Designing an antibody Fv against a NIPSNAP domain protein

The chemical problem here is to cover a mostly helical surface that mixes charged arginines, small hydroxyl groups and nonpolar side chains, next to strands carrying tryptophans. Burying the nonpolar parts is generally favorable, but any polar group that loses its water needs a new partner. The target is a NIPSNAP domain-containing protein from Betaproteobacteria.

Target sequence: MQVFVGIWRPTEQWLALSRPARTAYLSKLSAATRLRLGVKAESIAWAENINPESTERTQFFCVWRFPTEAMGEQYLAVLAEHQWNDYFETESFYGAPKTPFDVMTKHVML

Starting Fv: VH: QITLKESGPTLVKPTQTLTLTCTFSGFFLDTPVHAVSWIRQPPGKALEWLASIAWNDRKRYNPSLKSRLTVTKDTSKNQVVLTMTNMDPVDTATYYCARNLLLQLDYWGQGTLVTVSS VL: DIQMTQSPSSLSTSVGDRVTITCRASQDIDEFLAWYQQKPGKAPKLLIYDNEALQSGVASRFSGSGSGTDFTFTISSLQPEDVATYFCQQSRSTPYTFGQGTKLEIK

Structure prediction before any mutation:
Amino acid sequence: MQVFVGIWRPTEQWLALSRPARTAYLSKLSAATRLRLGVKAESIAWAENINPESTERTQFFCVWRFPTEAMGEQYLAVLAEHQWNDYFETESFYGAPKTPFDVMTKHVML
Amino acid sequence: QITLKESGPTLVKPTQTLTLTCTFSGFFLDTPVHAVSWIRQPPGKALEWLASIAWNDRKRYNPSLKSRLTVTKDTSKNQVVLTMTNMDPVDTATYYCARNLLLQLDYWGQGTLVTVSS
Amino acid sequence: DIQMTQSPSSLSTSVGDRVTITCRASQDIDEFLAWYQQKPGKAPKLLIYDNEALQSGVASRFSGSGSGTDFTFTISSLQPEDVATYFCQQSRSTPYTFGQGTKLEIK
Repeated sequence: MQVFVGIWRPTEQWLALSRPARTAYLSKLSAATRLRLGVKAESIAWAENINPESTERTQFFCVWRFPTEAMGEQYLAVLAEHQWNDYFETESFYGAPKTPFDVMTKHVML
Repeated sequence: QITLKESGPTLVKPTQTLTLTCTFSGFFLDTPVHAVSWIRQPPGKALEWLASIAWNDRKRYNPSLKSRLTVTKDTSKNQVVLTMTNMDPVDTATYYCARNLLLQLDYWGQGTLVTVSS
Repeated sequence: DIQMTQSPSSLSTSVGDRVTITCRASQDIDEFLAWYQQKPGKAPKLLIYDNEALQSGVASRFSGSGSGTDFTFTISSLQPEDVATYFCQQSRSTPYTFGQGTKLEIK
């Protein structure tokens, strides 16, 4: 079990694409992601960041729950294969789920 | 090959509840770019969008009809179901299901005529 | 709700003629407009999306133009198989709304 968070914002290269080209890319990427990850990858949430203190540009984030660590690596591989980082500036982080108590305990023990 | 097909009763009486099933193939309703919409067309009149359901169970309804409509899906069966309560003769129309690829309705079923009369 | 007003309601013209149909939105819809063809007894067929983009498999004689509130659909040279009703649809916001249609016939 792994929780994955991806944060991204469109580049000028993305914004220069025609709207039909954006649709074609997203359709192809979605099909490739489904083929690679199957139906067991759980998309938990997708959001646009509206916090003015954290960004002045359009920014989105998503949360996934993957049953295995290998599935998170496959997701990153699909993104790379489709040149995701040419179109989006991206940060991602992931880890095994922990209880709030374990996280708070870790902060004391650091 | 992408296909959609509507099924359900072709004749209902006023006040009855209509249930229509859209069965589709050639795509899955489990990716963020896909949804299924329901649209109707009264004889000789304009198309009217009724509802949609997205891959993540996000539902949208035409506000003028929202109190009468329910849309559900069964992703494992490639089916979407529309329920419309309190049918009236003015609801006589051909009912279509169609795929959304994001904003566009790019593939449509053949439609099913539903007649509402005593 | 965004109202879509289409003109003319019907049109009769000759094979080879240029056909123009207009669609006006009650508010700015940017380029989020589609055009459909519907033949009698058949489902609508998507011809044009995002105002100007041809759907795959659609003949190049069909085109769309405009932006904002005023849109035009054109058939550059009418063919016998183009006899149908044509309508626009906005996808800027829900509820998605359609023009009432233009019935196209050959003289």

All structures and binding effects here are computed rather than measured, and could be mistaken. Numbering runs sequentially along each chain, not by an antibody scheme. Binder residues are marked VH or VL, and unmarked residues belong to the target.

Candidate 1 combines VL Phe32Gln and VL Asp50Arg, whose original side chains rest against target Arg19 and Pro20, respectively. Under these replacements, the interface is predicted to become far weaker than in the starting design. No reliable pose emerges. Losing an aromatic ring and adding positive charge near Arg19 could both hurt, but their effects cannot be separated.

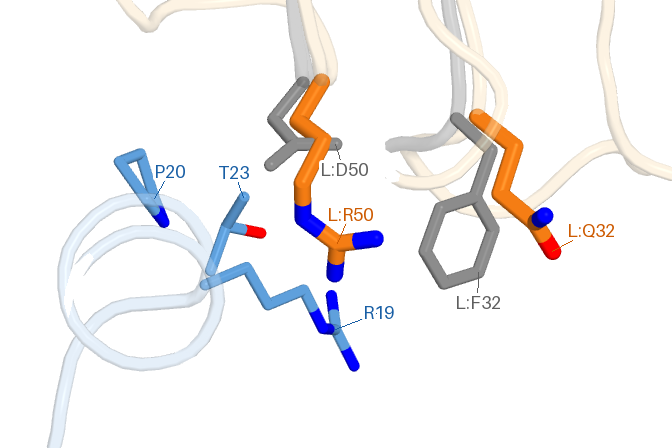
VL Asp50Arg and VL Phe32Gln are laid onto the earlier pose near Arg19, Pro20 and Thr23, with old side chains gray, new ones orange and target residues blue. Dashes in these pictures mark polar contacts in a single prediction; the text goes by what most predictions agree on, which may be fewer bonds.

Candidate 2 makes VL Phe32Glu and VL Ala53Met, again changing residues that touch Arg19 and Pro20. Per the model, the pair probably lowers affinity greatly. The binding geometry is uncertain, but an extra acid near Arg19 apparently does not offset losing the ring, enlarging the alanine, or both.

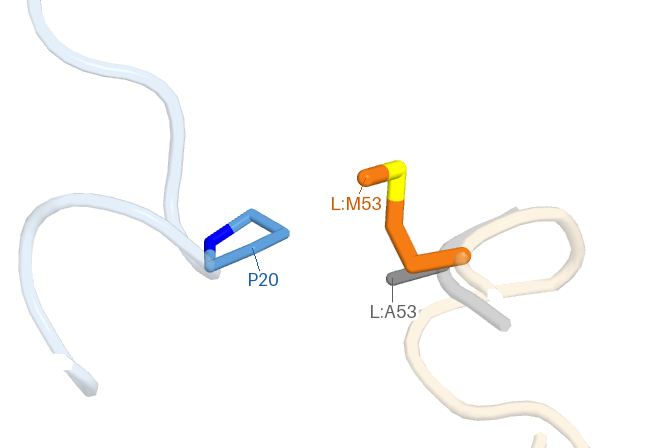
VL Ala53Met is shown with target Pro20.

Candidate 3 is VH Phe28Gln, replacing a CDR-H1 ring that lies against Arg34. The predicted change in binding is a large decrease. The model cannot place this variant reliably. A plausible reason is that phenylalanine covers arginine's long side chain better than a flexible amide does.

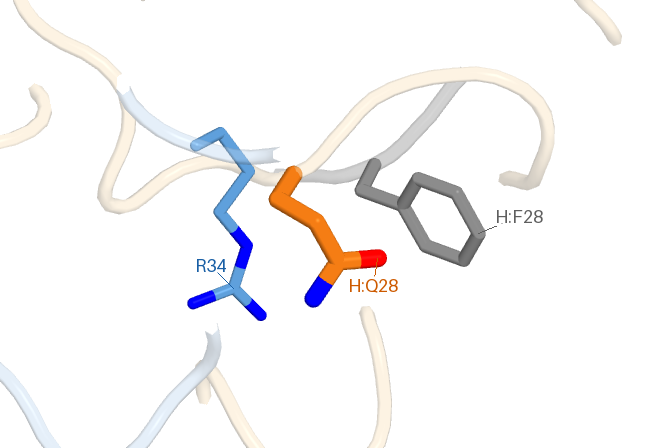
VH Phe28Gln is shown with target Arg34.

Candidate 4 pairs VH Asp30Glu with VL Ala53Glu. The aspartate packs against Arg34 and forms a salt bridge with it, while the alanine touches Pro20. As a variant of the starting design, this is expected to be a much weaker binder. With no dependable pose, I can only suggest that the longer acid fits the bridge poorly, or that charge is unwelcome beside the proline.

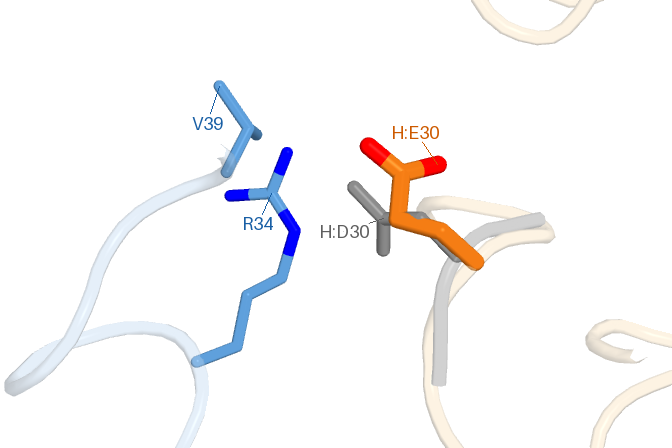
VH Asp30Glu is laid onto the earlier pose near target Arg34 and Val39.

Candidate 5 is VH Trp55Glu, in CDR-H2, where the tryptophan contacts the strand residues Ser43 and Trp46. In the model, this renders the binder stickier toward the target, and it becomes the best design so far. The glutamate only grazes Ser43, and VH Pro32 loses its contact with Trp46, so the contacts do not explain the gain. Perhaps the bulky indole hinders seating elsewhere. VH Glu55 is carried forward.

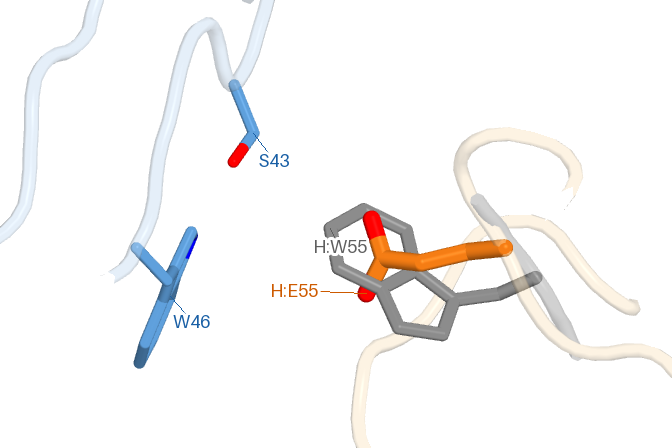
VH Trp55Glu is shown with target Ser43 and Trp46.

Candidate 6 adds VH Phe28Gln and VH Asp30Leu, replacing the ring and the acid that meet Arg34. Predicted affinity after these replacements is reduced. VH Gln28 just brushes Val39. VH Leu30 lies against Arg34 and Val39 and makes a backbone hydrogen bond to Arg34, while VH Thr31 gains contact with Ser30. These additions seemingly do not repay the lost ring contact and salt bridge.

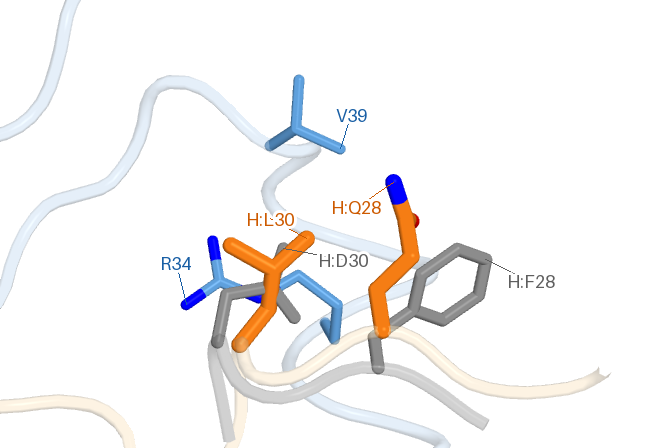
VH Asp30Leu and VH Phe28Gln are shown with target Arg34 and Val39.

Candidate 7 combines VH Asp30Ser, at the Arg34 salt bridge, with VL Tyr49Gly, at a framework residue that leans on Pro20. The modelled interface becomes far weaker, and no trustworthy pose results. Serine has no charge and glycine no side chain, so either end of the site could be suffering.

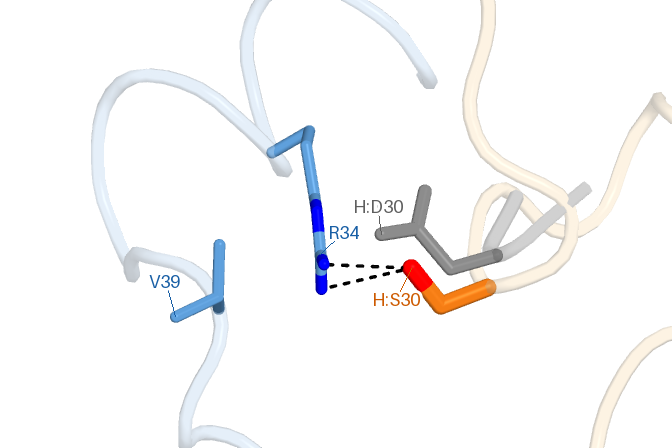
VH Asp30Ser is shown with target Arg34 and Val39.

Candidate 8 is VH Leu101Ser, at a CDR-H3 leucine sitting on Thr23. According to the model, it probably lowers affinity sharply. The serine scarcely reaches Ser27. VH Pro32 regains Trp46 and VL Asp50 hydrogen-bonds to Thr23, but VH Phe28 leaves Arg34, VL Tyr49 leaves Pro20, and VL Glu31 loses its salt bridge to Arg19. Such scattered losses suggest that the leucine helps seat both chains.

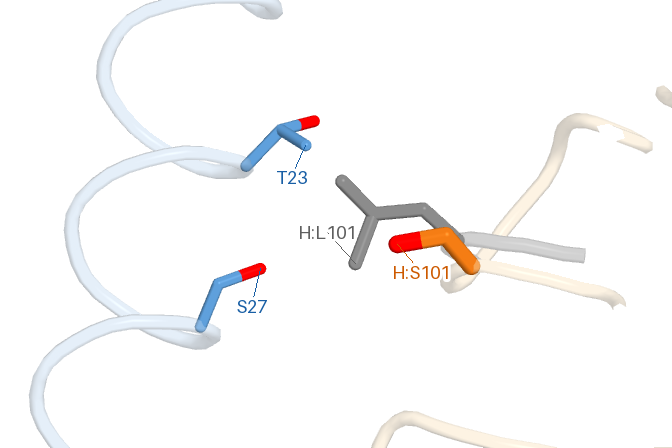
VH Leu101Ser is shown with target Thr23 and Ser27.

Candidate 9 is VL Glu31Phe, replacing a CDR-L1 acid paired with Arg19. The computed effect on binding is a large decrease. The pose is unresolved, but a likely problem is that phenylalanine adds bulk and offers the arginine no oxygen to bond with.

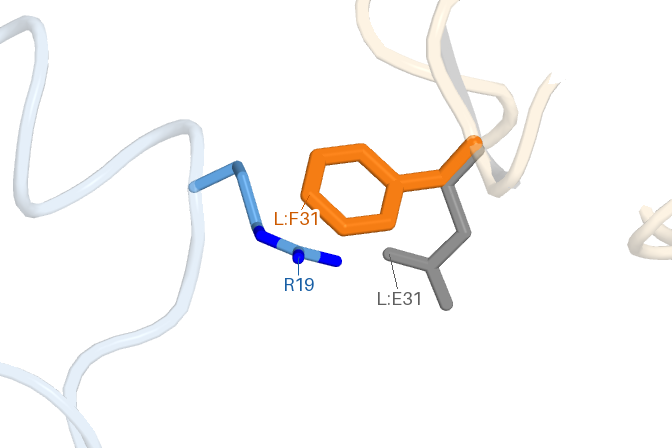
VL Glu31Phe is laid onto the earlier pose beside target Arg19.

Candidate 10 makes VH Thr31Tyr and VL Glu31Thr. The old threonine touches Arg34, and the old glutamate bridges to Arg19. Against the best design so far, this variant is predicted to be a stronger binder, and both replacements are carried forward. VH Tyr31 packs against Thr33, Arg34 and Trp64 and hydrogen-bonds to the Gly38 backbone, while the VH Pro32 backbone gains a hydrogen bond to Ser30. VL Thr31 keeps a polar link to Arg19, now a hydrogen bond. The tyrosine's reach from helix to strand is an attractive explanation, but neither replacement is tested alone.

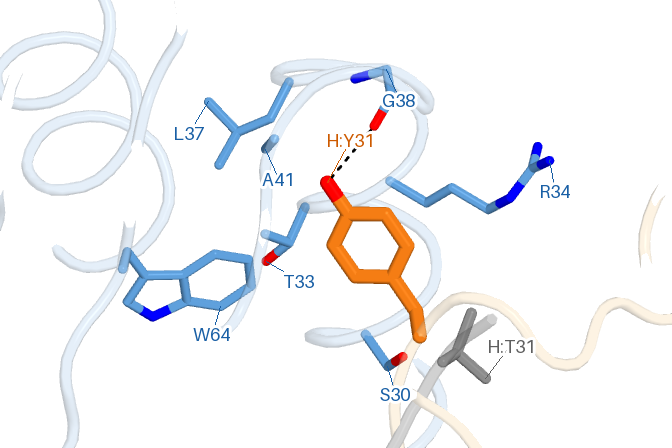
VH Thr31Tyr is shown among target Ser30, Thr33, Arg34, Gly38 and Trp64.

Candidate 11 combines VL Thr31Glu, at that hydrogen bond to Arg19, with VL Ala53Pro, where alanine touches Pro20. Together they leave the modelled binder less sticky toward the target. The salt bridge returns and VL Pro53 still meets Pro20, but VL Asp50 loses its packing against Arg19 and Pro20. Proline may distort CDR-L2, or threonine may simply suit VL position 31 better.

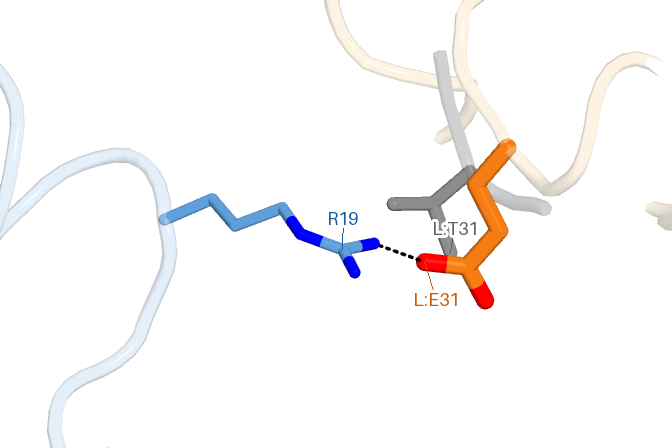
VL Thr31Glu is shown with target Arg19.

Candidate 12 is VH Pro32Tyr, at the residue whose backbone bonds to Ser30. Affinity after this replacement is expected to fall. The new ring reaches Trp46 and Trp64, but the backbone bond disappears and VH Tyr31 loses Thr33. Proline probably holds the loop in a shape worth more than the added aromatic contact.

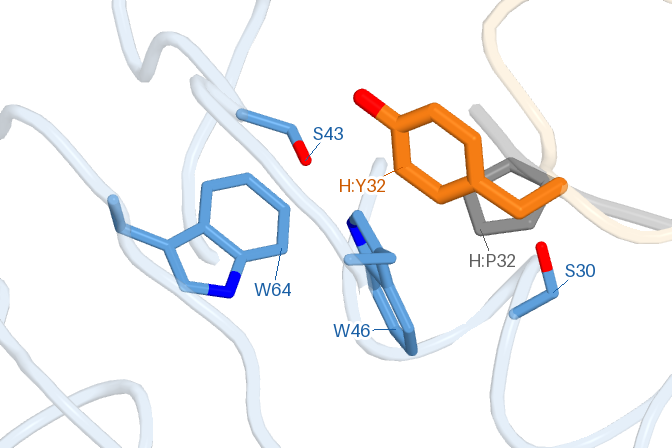
VH Pro32Tyr is shown with target Ser30, Ser43, Trp46 and Trp64.

Candidate 13 makes VH Phe28Met and VH Asp30Phe, again changing the ring and the acid at Arg34. Under this pair, the predicted interface becomes much weaker. VH Met28 finds no lasting contact, while VH Phe30 packs against Arg34 and Val39 and bonds to Arg34 through its backbone. VH Pro32 now presses on Ser30, and VH Tyr31 trades Thr33, Gly38 and Trp64 for Ser30 and Ala31. Besides losing the salt bridge, the loop appears to shift and displace the tyrosine.

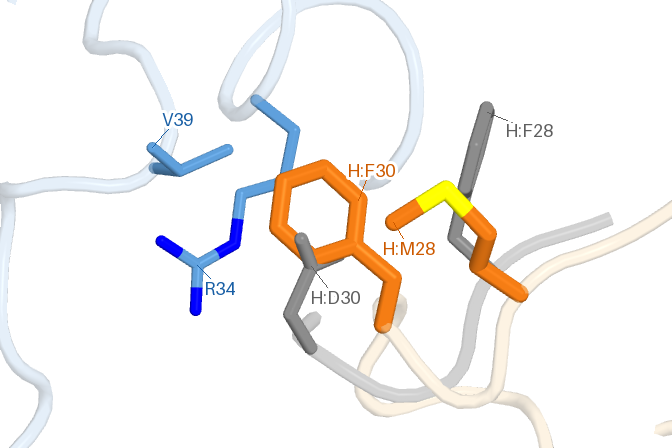
VH Asp30Phe and VH Phe28Met are shown with target Arg34 and Val39.

Candidate 14 is VL Thr94Ser, at a CDR-L3 position without persistent target contact. Per the model, it probably leaves affinity about the same, and it is not kept. Serine does not engage the target either, so the missing methyl group presumably matters little.

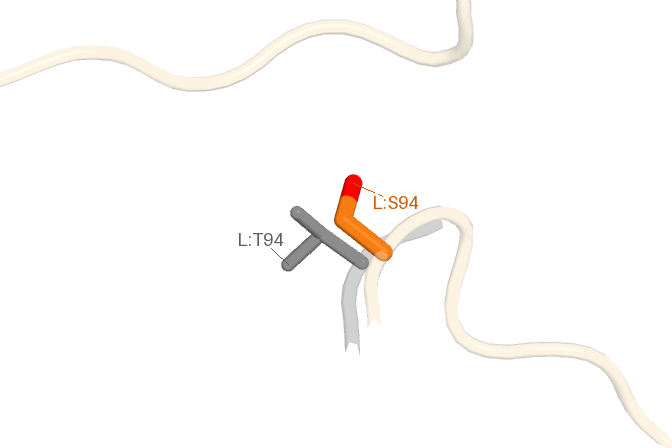
VL Thr94Ser is shown with no target residue near enough to draw.

Candidate 15 pairs VH Asn56Phe with VL Asp30Tyr. The asparagine touches Ser43 and hydrogen-bonds to its backbone, and the aspartate forms a salt bridge with Arg19. The predicted change in binding is a decrease. VH Phe56 rests against Ser43 and Trp64, while VL Tyr30 makes no stable contact. VH Phe28 gains Ala31 and VL Asp50 forms its own bridge to Arg19, but these gains apparently fall short of the polar interactions given up.

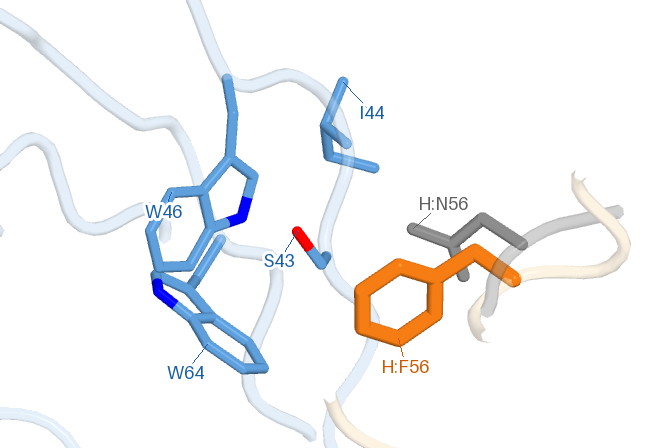
VH Asn56Phe is shown with target Ser43, Ile44, Trp46 and Trp64.

The best design overall is candidate 10, carrying VH Trp55Glu, VH Thr31Tyr and VL Glu31Thr. It is predicted to bind far better than the starting Fv, with a confidently modelled interface.

Final Fv: VH: QITLKESGPTLVKPTQTLTLTCTFSGFFLDYPVHAVSWIRQPPGKALEWLASIAENDRKRYNPSLKSRLTVTKDTSKNQVVLTMTNMDPVDTATYYCARNLLLQLDYWGQGTLVTVSS VL: DIQMTQSPSSLSTSVGDRVTITCRASQDIDTFLAWYQQKPGKAPKLLIYDNEALQSGVASRFSGSGSGTDFTFTISSLQPEDVATYFCQQSRSTPYTFGQGTKLEIK

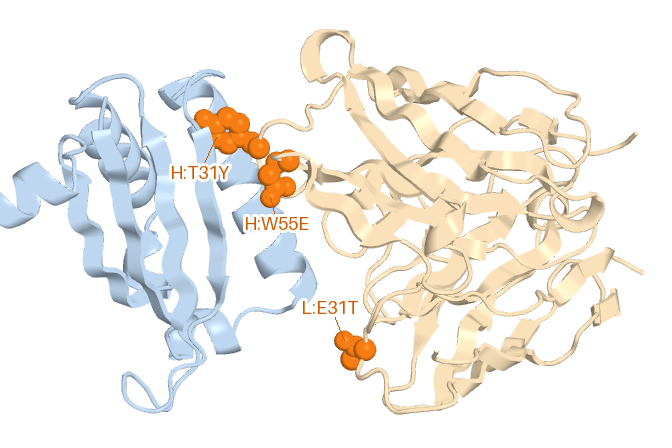
The whole final complex is shown with the target pale blue, the binder pale orange and the side chains that differ from the start as orange spheres.

The predictions favor a binder that gives each of the site's arginines both aromatic packing and polar partners. For Arg34, that means VH Phe28, the short acid VH Asp30 and VH Tyr31, which also reaches Trp64 and the Gly38 backbone, with VH Pro32 probably shaping the loop. For Arg19, it means VL Phe32, VL Asp30 and a hydrogen-bonding residue such as VL Thr31. Between them, the aliphatic VH Val33, VH Leu101 and VH Leu102 cover the helix, and VL Tyr49, VL Asp50 and the small VL Ala53 surround Pro20. Near Ser43, the model prefers the polar VH Glu55 and VH Asn56. Several of these preferences rest on paired replacements or on contacts alone.

The predictions argue against stripping the arginines of their rings, shrinking VH Leu101 to a small polar residue, and trading salt bridges or hydrogen bonds for hydrophobic bulk. On this surface, a new contact seems to help only if the neighboring ones stay in place.